A binder for this site has to cover a few exposed hydrophobic side chains while also satisfying the charged groups and backbone hydrogen-bonding groups around them. The target is a DeoR family transcriptional regulator from Eubacteriales, and the site spans the charged end of a helix, neighboring strands that carry leucine, valine and tyrosine, and several largely polar loops.

Target sequence: MEVEFLTADTNLPPCLPLPWAMLGLPVSSTAKVMYARLLDAALAAGAEDANGIIFTRCPIVELAGALGRSAMTVKRALRELEDAGLLLRVRQGFGEPNKIYVLIPRDAQKQDCRQAAGPV

The starting minibinder, 69 residues long, meets it with two helices and the loop between them: SEFAAVAFMIKILRNLAGEGLEPRSFKRHAQLIEERILEDSQLSGDQKRILLARLADVREFFAEIMRNQ

Predicted structure:
Amino acid sequence: MEVEFLTADTNLPPCLPLPWAMLGLPVSSTAKVMYARLLDAALAAGAEDANGIIFTRCPIVELAGALGRSAMTVKRALRELEDAGLLLRVRQGFGEPNKIYVLIPRDAQKQDCRQAAGPV
Amino acid sequence: SEFAAVAFMIKILRNLAGEGLEPRSFKRHAQLIEERILEDSQLSGDQKRILLARLADVREFFAEIMRNQ
């Protein structure tokens, strides 16, 4: 693995979005990372349902591969996020991956930290 | 408006319930909507009653779906 120091001229590699509110929630670190991965997938794909709500389709095996974790760990993390109200899962037809609606924490919007550091 | 925002959330919940929303997802999201209605300071008492009635109808709709599985 090649590394470099962070300087003012460093180009960052691609990053996953993690809302600040997620850091303080009582869910596992795996669930927090998985939330960021799902949010990124939803934003990148741009898929919208008939009401304009953005969702993503993400098979368990693909999430497990992306996180380097077991299918059991991914299923547990999905359950954590569901129980926290941070995603909704809609079962599709036979053989189809679930639709996943990633929900945005309302408290993060009240404490928006995005403008604290705003390069153009 | 706050009423319109919550009404939209209830409408989406009903639509997803009809499309195969997982029971765990339904239960948690319905609870969050209910908490938002009860704790909201911008909704009138009448508005809260209307929204809670609509949410109750959605809960009954989902219960019927579960009985028919």
């Amino acid at each position: 693995m090649e590394v470099e120091f962070l300087t003012a001229d460093t180009n960052l590699p691609p990053c996953l979005p993690l809302p600040w509110a997620m850091l303080g929630l009582p869910v596992s670190s795996t669930a927090k990372v998985m939330y960021a991965r799902l949010l990124d997938a939803a934003l990148a794909a741009g898929a919208e349902d008939a009401n304009g709500i953005i969702f993503t389709r993400c098979p368990i095996v693909e999430l497990a591969g992306a996180l380097g974790r077991s299918a059991m760990t991914v299923k547990r993390a999905l359950r954590e996020l569901e129980d926290a109200g941070l995603l909704l899962r809609v079962r599709q037809g036979f053989g189809e991956p679930n639709k996943i609606y990633v929900l945005i924490p309302r408290d993060a919007q009240k404490q928006d930290c995005r403008q604290a550091a705003g390069p153009v | 408006s706050e009423f319109a925002a919550v009404a939209f959330m209830i409408k989406i919940l009903r639509n997803l319930a009809g499309e195969g929303l997982e029971p765990r997802s339904f239960k948690r999201h319905a609870q969050l909507i209910e908490e938002r209605i009860l704790e909201d300071s911008q909704l009138s008492g009448d508005q809260k009653r209307i929204l809670l009635a609509r949410l109750a109808d959605v809960r009954e709709f989902f219960a019927e779906i579960m009985r028919n599985q």

All structures and binding changes here come from computational prediction, with nothing measured at the bench. Each design is built on, and compared with, the baseline, meaning the best design up to that point.

## Design 1: L21->M/R24->L

The binder bearing L21->M/R24->L is predicted to stick to the target far worse than the baseline. In the binder's loop, L21 only grazes the target, whereas M21 rests against target L88. On helix 2, L24 keeps contact with target E82 but gives up arginine's salt bridge to D83 and its contact with R79. Extra packing appears elsewhere, so the contacts do not readily explain so large a drop. Neither mutation is kept.

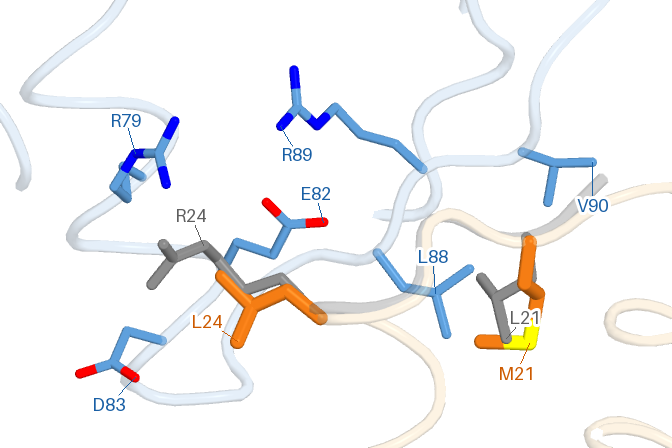
R24->L and L21->M, with old side chains in gray, new ones in orange, and target R79, E82, D83, L88, R89 and V90 in blue. Dashes in these pictures mark polar contacts in a single prediction; the description keeps to bonds found in a majority of the models.

## Design 2: L16->V/R36->K

If you make L16->V/R36->K, predicted binding goes down sharply. L16 on helix 1 lies against target Y101, while R36 on helix 2 has no consistent partner. The variant cannot be placed reliably on the target. A shorter valine may fail to reach the tyrosine, though the paired mutation leaves that unproven. The baseline stands.

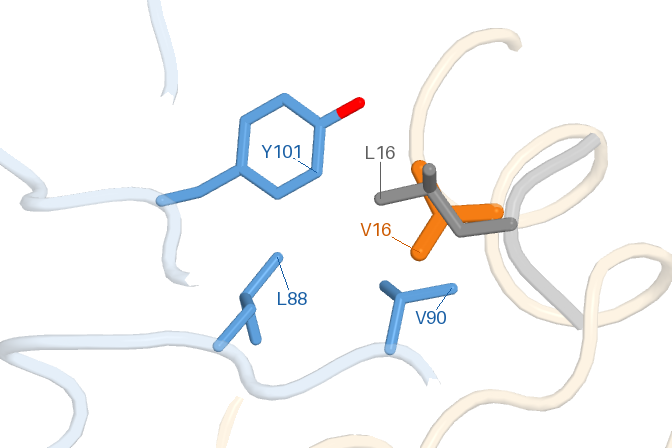
L16->V near target L88, V90 and Y101.

## Design 3: N15->D

If N15->D is made, binding is expected to be better. N15 on helix 1 only brushes target N51, but D15 forms a hydrogen bond with that loop residue, and binder K11 gains one too. The carboxylate is a good acceptor and may also hold K11, a helical turn away, in position. This design becomes the baseline.

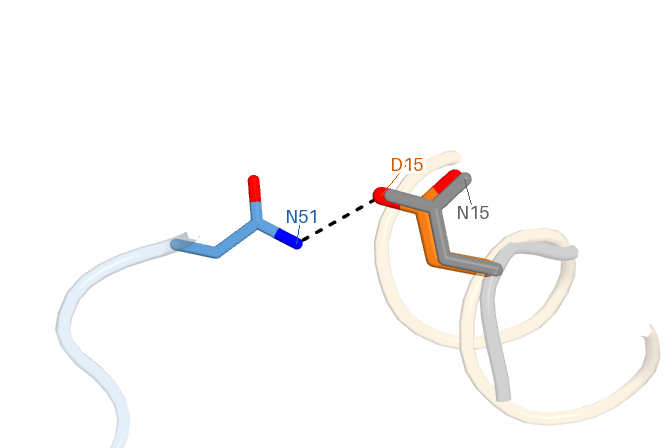
N15->D beside target N51.

## Design 4: I12->V

I12->V is flagged for a predicted affinity gain. Both side chains sit on helix 1 against target N51 and I53, so the contacts alone do not explain it. Valine keeps the branched, nonpolar shape with one carbon fewer, which may fit this loop more comfortably. V12 is carried forward with D15.

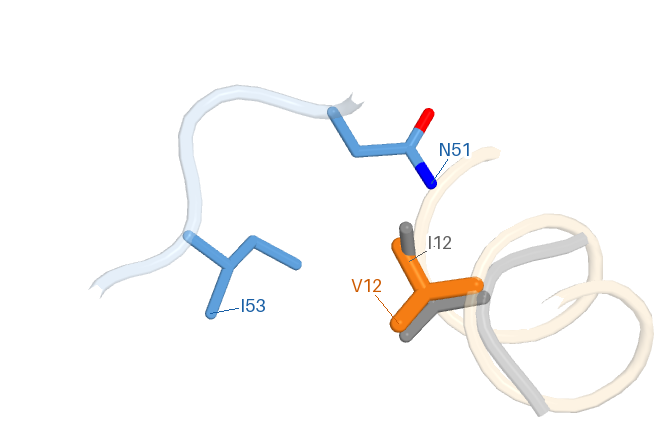
I12->V beside target N51 and I53.

## Design 5: L16->H/R28->D

For binding to the target, L16->H/R28->D is computed to be strongly unfavorable. In the baseline, L16 contacts target Y101, and R28 on helix 2 lies along target D83 and hydrogen bonds to its backbone. No dependable bound arrangement emerges for the variant. Histidine brings polarity to a hydrophobic contact and aspartate brings negative charge toward an acidic helix end, so either could be responsible. Both are dropped.

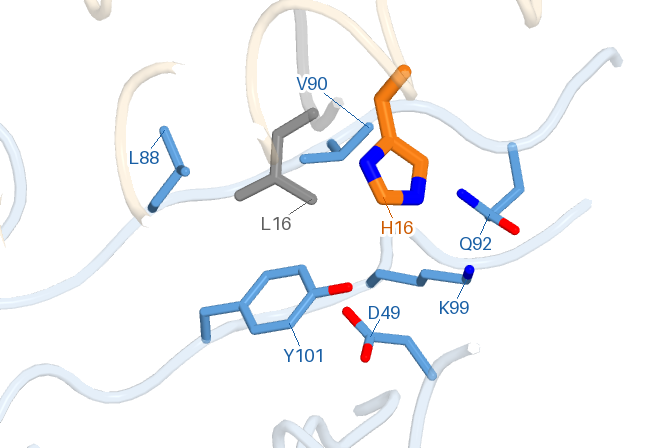
L16->H among target D49, L88, V90, Q92, K99 and Y101.

## Design 6: L16->F

L16->F seems to greatly diminish modelled affinity. The ring keeps leucine's contact with target Y101 and also reaches L88 and V90. On helix 2, however, binder R24 and S25 lose their packing against target E82, and S25 loses a backbone hydrogen bond to it. The added bulk plausibly shifts the binder, gaining local contact at the expense of the overall fit. L16 stays.

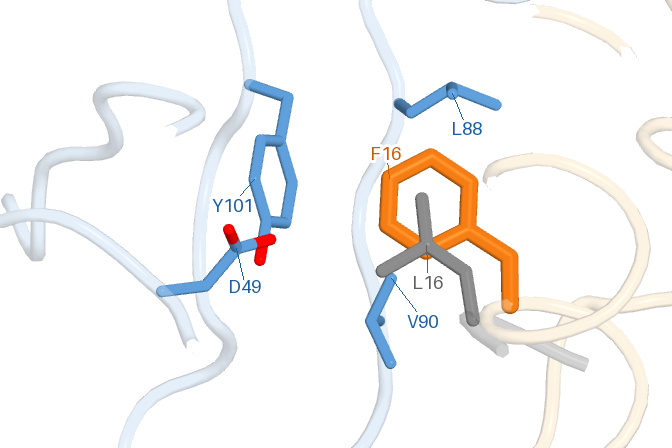
L16->F with target D49, L88, V90 and Y101.

## Design 7: V12->T/E22->D

The binder bearing V12->T/E22->D is predicted to hold the target much more weakly than the baseline. The more polar T12 still touches target I53 but no longer N51. In the loop, D22 retains the backbone hydrogen bond to target R89 and the salt bridge to R91, yet loses glutamate's packing on both and sits near the like charge of target E82. Binder S25 also loses its backbone hydrogen bond to E82. Lost packing and repulsion may both contribute, and neither mutation is retained.

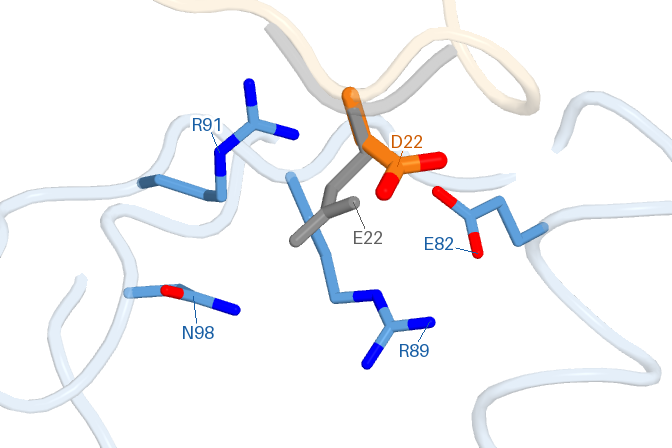
E22->D with target E82, R89, R91 and N98.

## Design 8: G20->Q

Make G20->Q in this binder and computed binding goes down. G20, in the loop, forms a backbone-to-backbone hydrogen bond with target R91. Glutamine preserves it and adds packing and a further hydrogen bond to R91, so the contacts do not account for the loss. The turn may need a backbone shape that glycine adopts most easily. The baseline is unchanged.

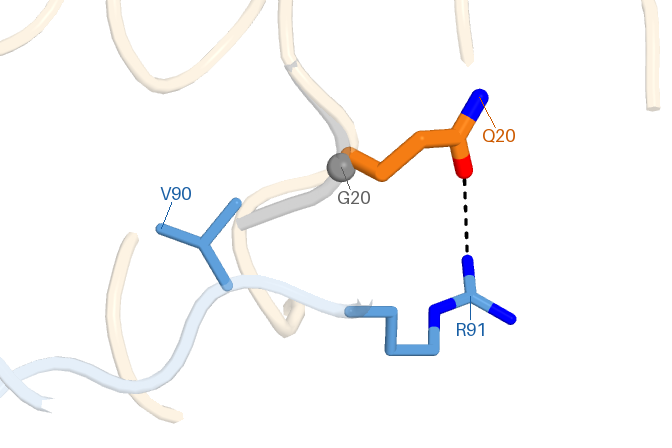
G20->Q next to target V90 and R91.

## Design 9: F8->Y/Q69->D

With F8->Y/Q69->D, binding is expected to be poorer. On helix 1, Y8 trades phenylalanine's packing against target N51 and I53 for a hydrogen bond to the N51 backbone. At the binder's C terminus, Q69 hardly reaches target R91, whereas D69 forms a salt bridge with it as binder E22 loses its own. Both new polar contacts thus appear to displace existing interactions, and their costs cannot be separated. The pair is set aside.

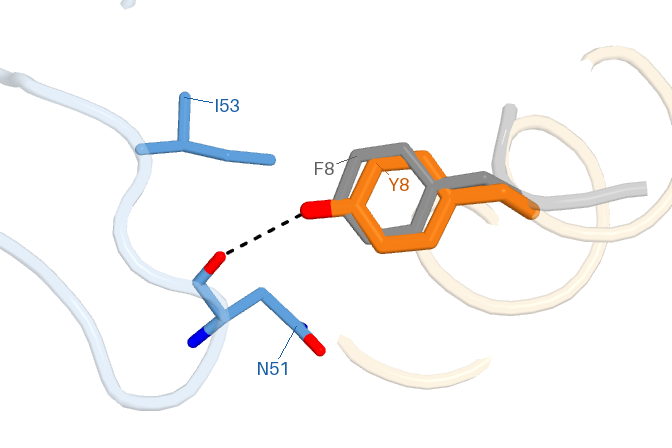
F8->Y beside target N51 and I53.

## Design 10: M9->S/G18->R

The prediction flags M9->S/G18->R as an affinity gain. Neither helix 1 position makes steady contact with the target before or after. Binder E19, however, now packs against target V90 and K99 and hydrogen bonds to Q92. The effect looks indirect: replacing glycine could steady the helix next to E19, although neither mutation is tested alone. Both join the baseline.

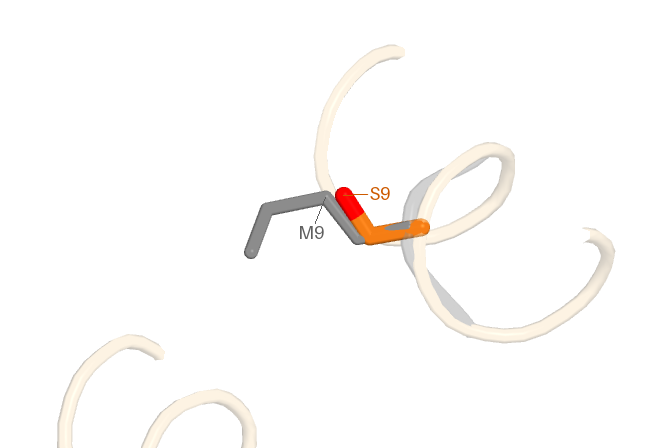
M9->S, with no target residue close enough to be drawn.

## Design 11: F8->A

F8->A is modelled as unfavorable for binding. Phenylalanine covers target N51 and I53, while alanine makes no lasting contact. This single mutation suggests that the ring's reach and nonpolar surface matter at the target loop, in line with the packing lost in design 9. F8 is retained.

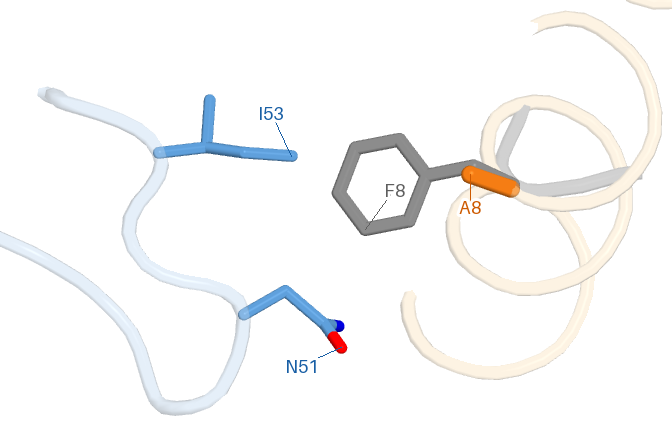
F8->A near target N51 and I53.

## Design 12: A30->S

A30->S seems to leave predicted affinity intact. This helix 2 position has no regular target partner as either alanine or serine, so the small hydroxyl presumably changes little at the interface. The baseline keeps A30.

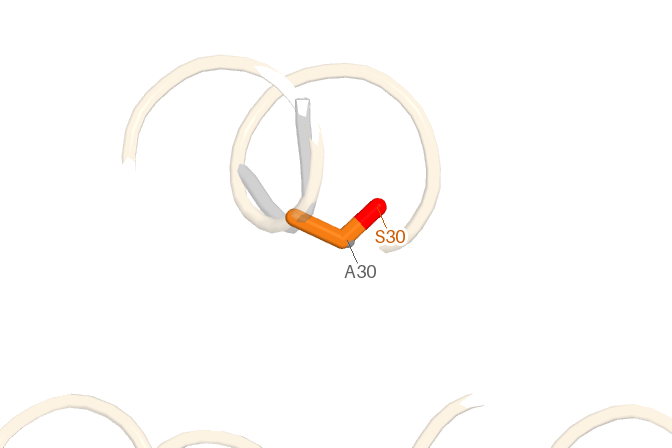
A30->S, with no target residue near enough to show.

## Design 13: R24->L

The binder bearing R24->L is predicted to stick about as well as the baseline. Arginine forms a salt bridge with target D83 but also lies close to the positive R79. Leucine packs against R79, E82 and D83 with neither attraction nor repulsion, and the changes may cancel. This points toward L21->M, or the combination, as the problem in design 1, though the baseline has since changed. R24 stays.

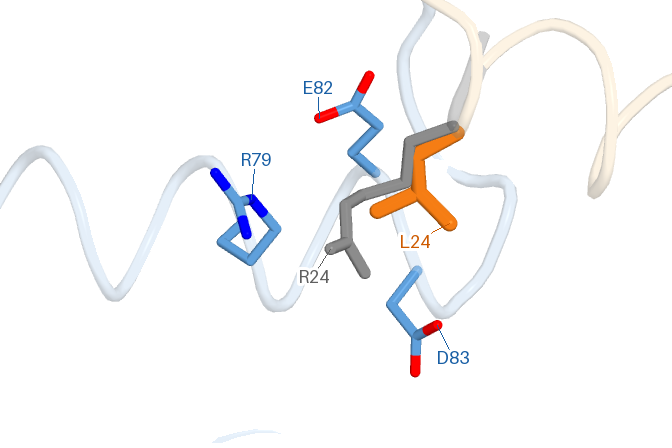
R24->L against target R79, E82 and D83.

## Design 14: G20->F

If you make G20->F, modelled binding falls steeply. The backbone hydrogen bond to target R91 survives, but the ring gains no contact, and neighboring binder E19 loses its packing on target V90 and K99 and its hydrogen bond to Q92. Together with G20->Q, this suggests that the turn accommodates larger side chains poorly, whether polar or aromatic. G20 is kept.

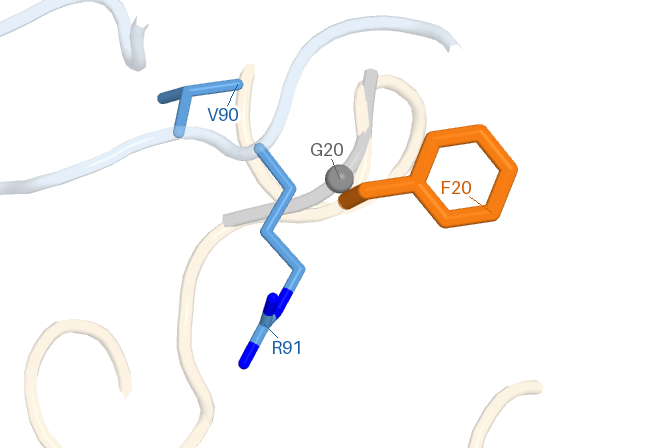
G20->F next to target V90 and R91.

## Design 15: L21->K/L32->H

If L21->K/L32->H is made, binding is expected to be far poorer. In the baseline, L21 skims the target from L88 to R91, and L32 on helix 2 rests on target G85. The variant has no trustworthy docked position from which to read contacts. L21 may support the binder's own loop, or histidine may suit the G85 surface badly. Neither mutation goes forward.

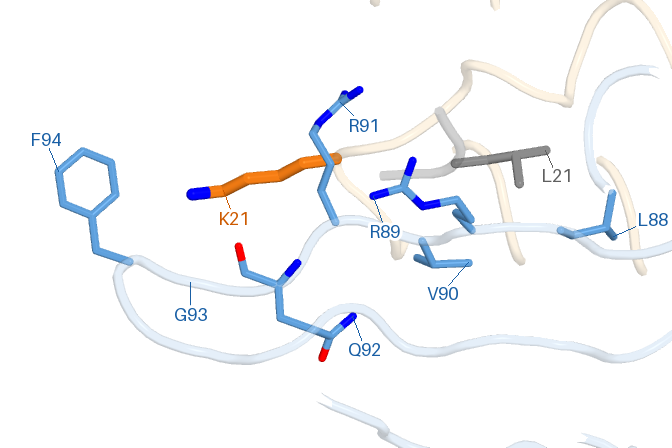
L21->K, with the variant laid onto the earlier design's pose, near target L88, R89, V90, R91 and Q92.

## Design 16: L16->I

L16->I raises a flag for a predicted affinity loss. Isoleucine still contacts target Y101, but binder E19 loses its hydrogen bond to target Q92 and its packing on V90 and K99. Since the two side chains are the same size, shape is the likely cause: branching nearer the backbone may disturb the end of helix 1. The baseline keeps leucine.

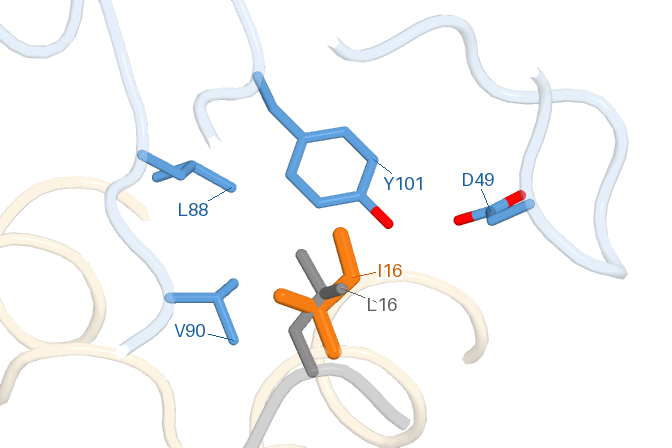
L16->I with target D49, L88, V90 and Y101.

## Design 17: R28->K

R28->K has essentially no computed effect on binding. Lysine gives up arginine's hydrogen bond to the target D83 backbone and lies across D83, A84 and G85. Either long, positive side chain probably suits this acidic helix end. R28 remains in the baseline.

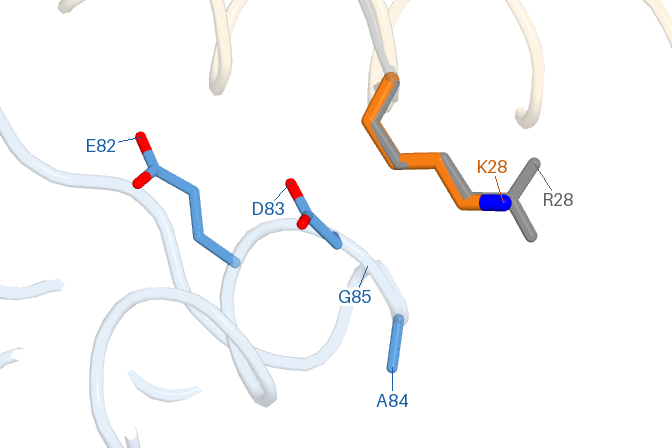
R28->K by target E82, D83, A84 and G85.

## Design 18: S25->W

S25->W seems to severely diminish predicted affinity. S25 on helix 2 links the target's helix and strand, hydrogen bonding to E82 and the R89 backbone while touching E82 and L88. With tryptophan, no convincing complex is found. The indole probably cannot fit this close space or replace the hydroxyl's bonds. S25 stays.

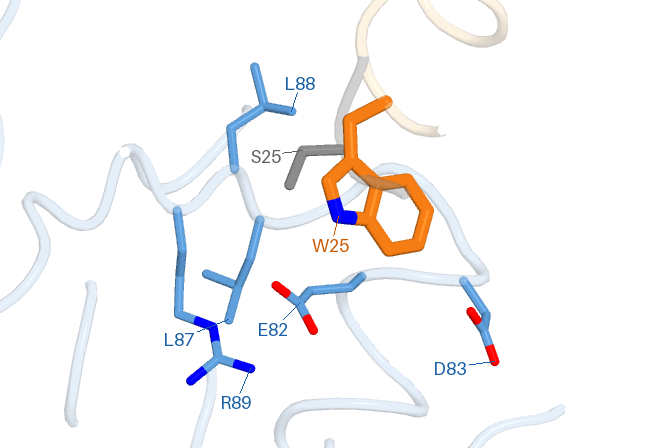
S25->W among target E82, D83, L87, L88 and R89.

## The best design and what the target wants

Design 10 is the best overall. It carries M9->S/I12->V/N15->D/G18->R and is predicted to bind far better than the start, with a confidently modelled interface.

Its sequence: SEFAAVAFSIKVLRDLAREGLEPRSFKRHAQLIEERILEDSQLSGDQKRILLARLADVREFFAEIMRNQ

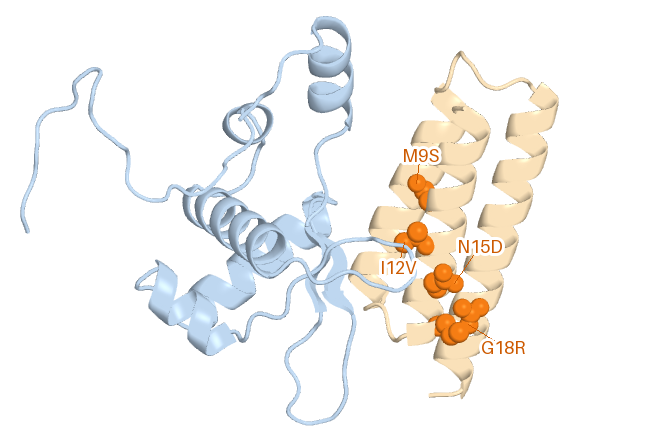
The whole final complex, with the target in pale blue, the binder in pale orange, and side chains that differ from the start as orange spheres.

On binder helix 1, the predictions favor phenylalanine at 8 and a compact valine at 12 against target N51 and I53, with K11 and D15 hydrogen bonding to N51. Leucine is preferred at 16, against target Y101, and E19 engages target V90, Q92 and K99 in the presence of the S9 and R18 pair. In the binder's loop they favor G20, L21 and E22, with the backbone of 20 and 22 pairing with target R91 and R89. On helix 2 they favor a small hydrogen-bonding serine at 25 and accept arginine or lysine at 28, while H29 and L32 cover target L88 and G85. Binder positions 24 and 30 tolerate the single mutations tried.

The predictions argue against bulk at binder positions 20 and 25, removing the ring at 8, and reshaping L16. Less certainly, since these come in pairs, they also disfavor polar replacements at 12, 21 and 32 and aspartate at 22 or 28. An added local contact is no assurance of better predicted binding, especially when it unsettles contacts elsewhere.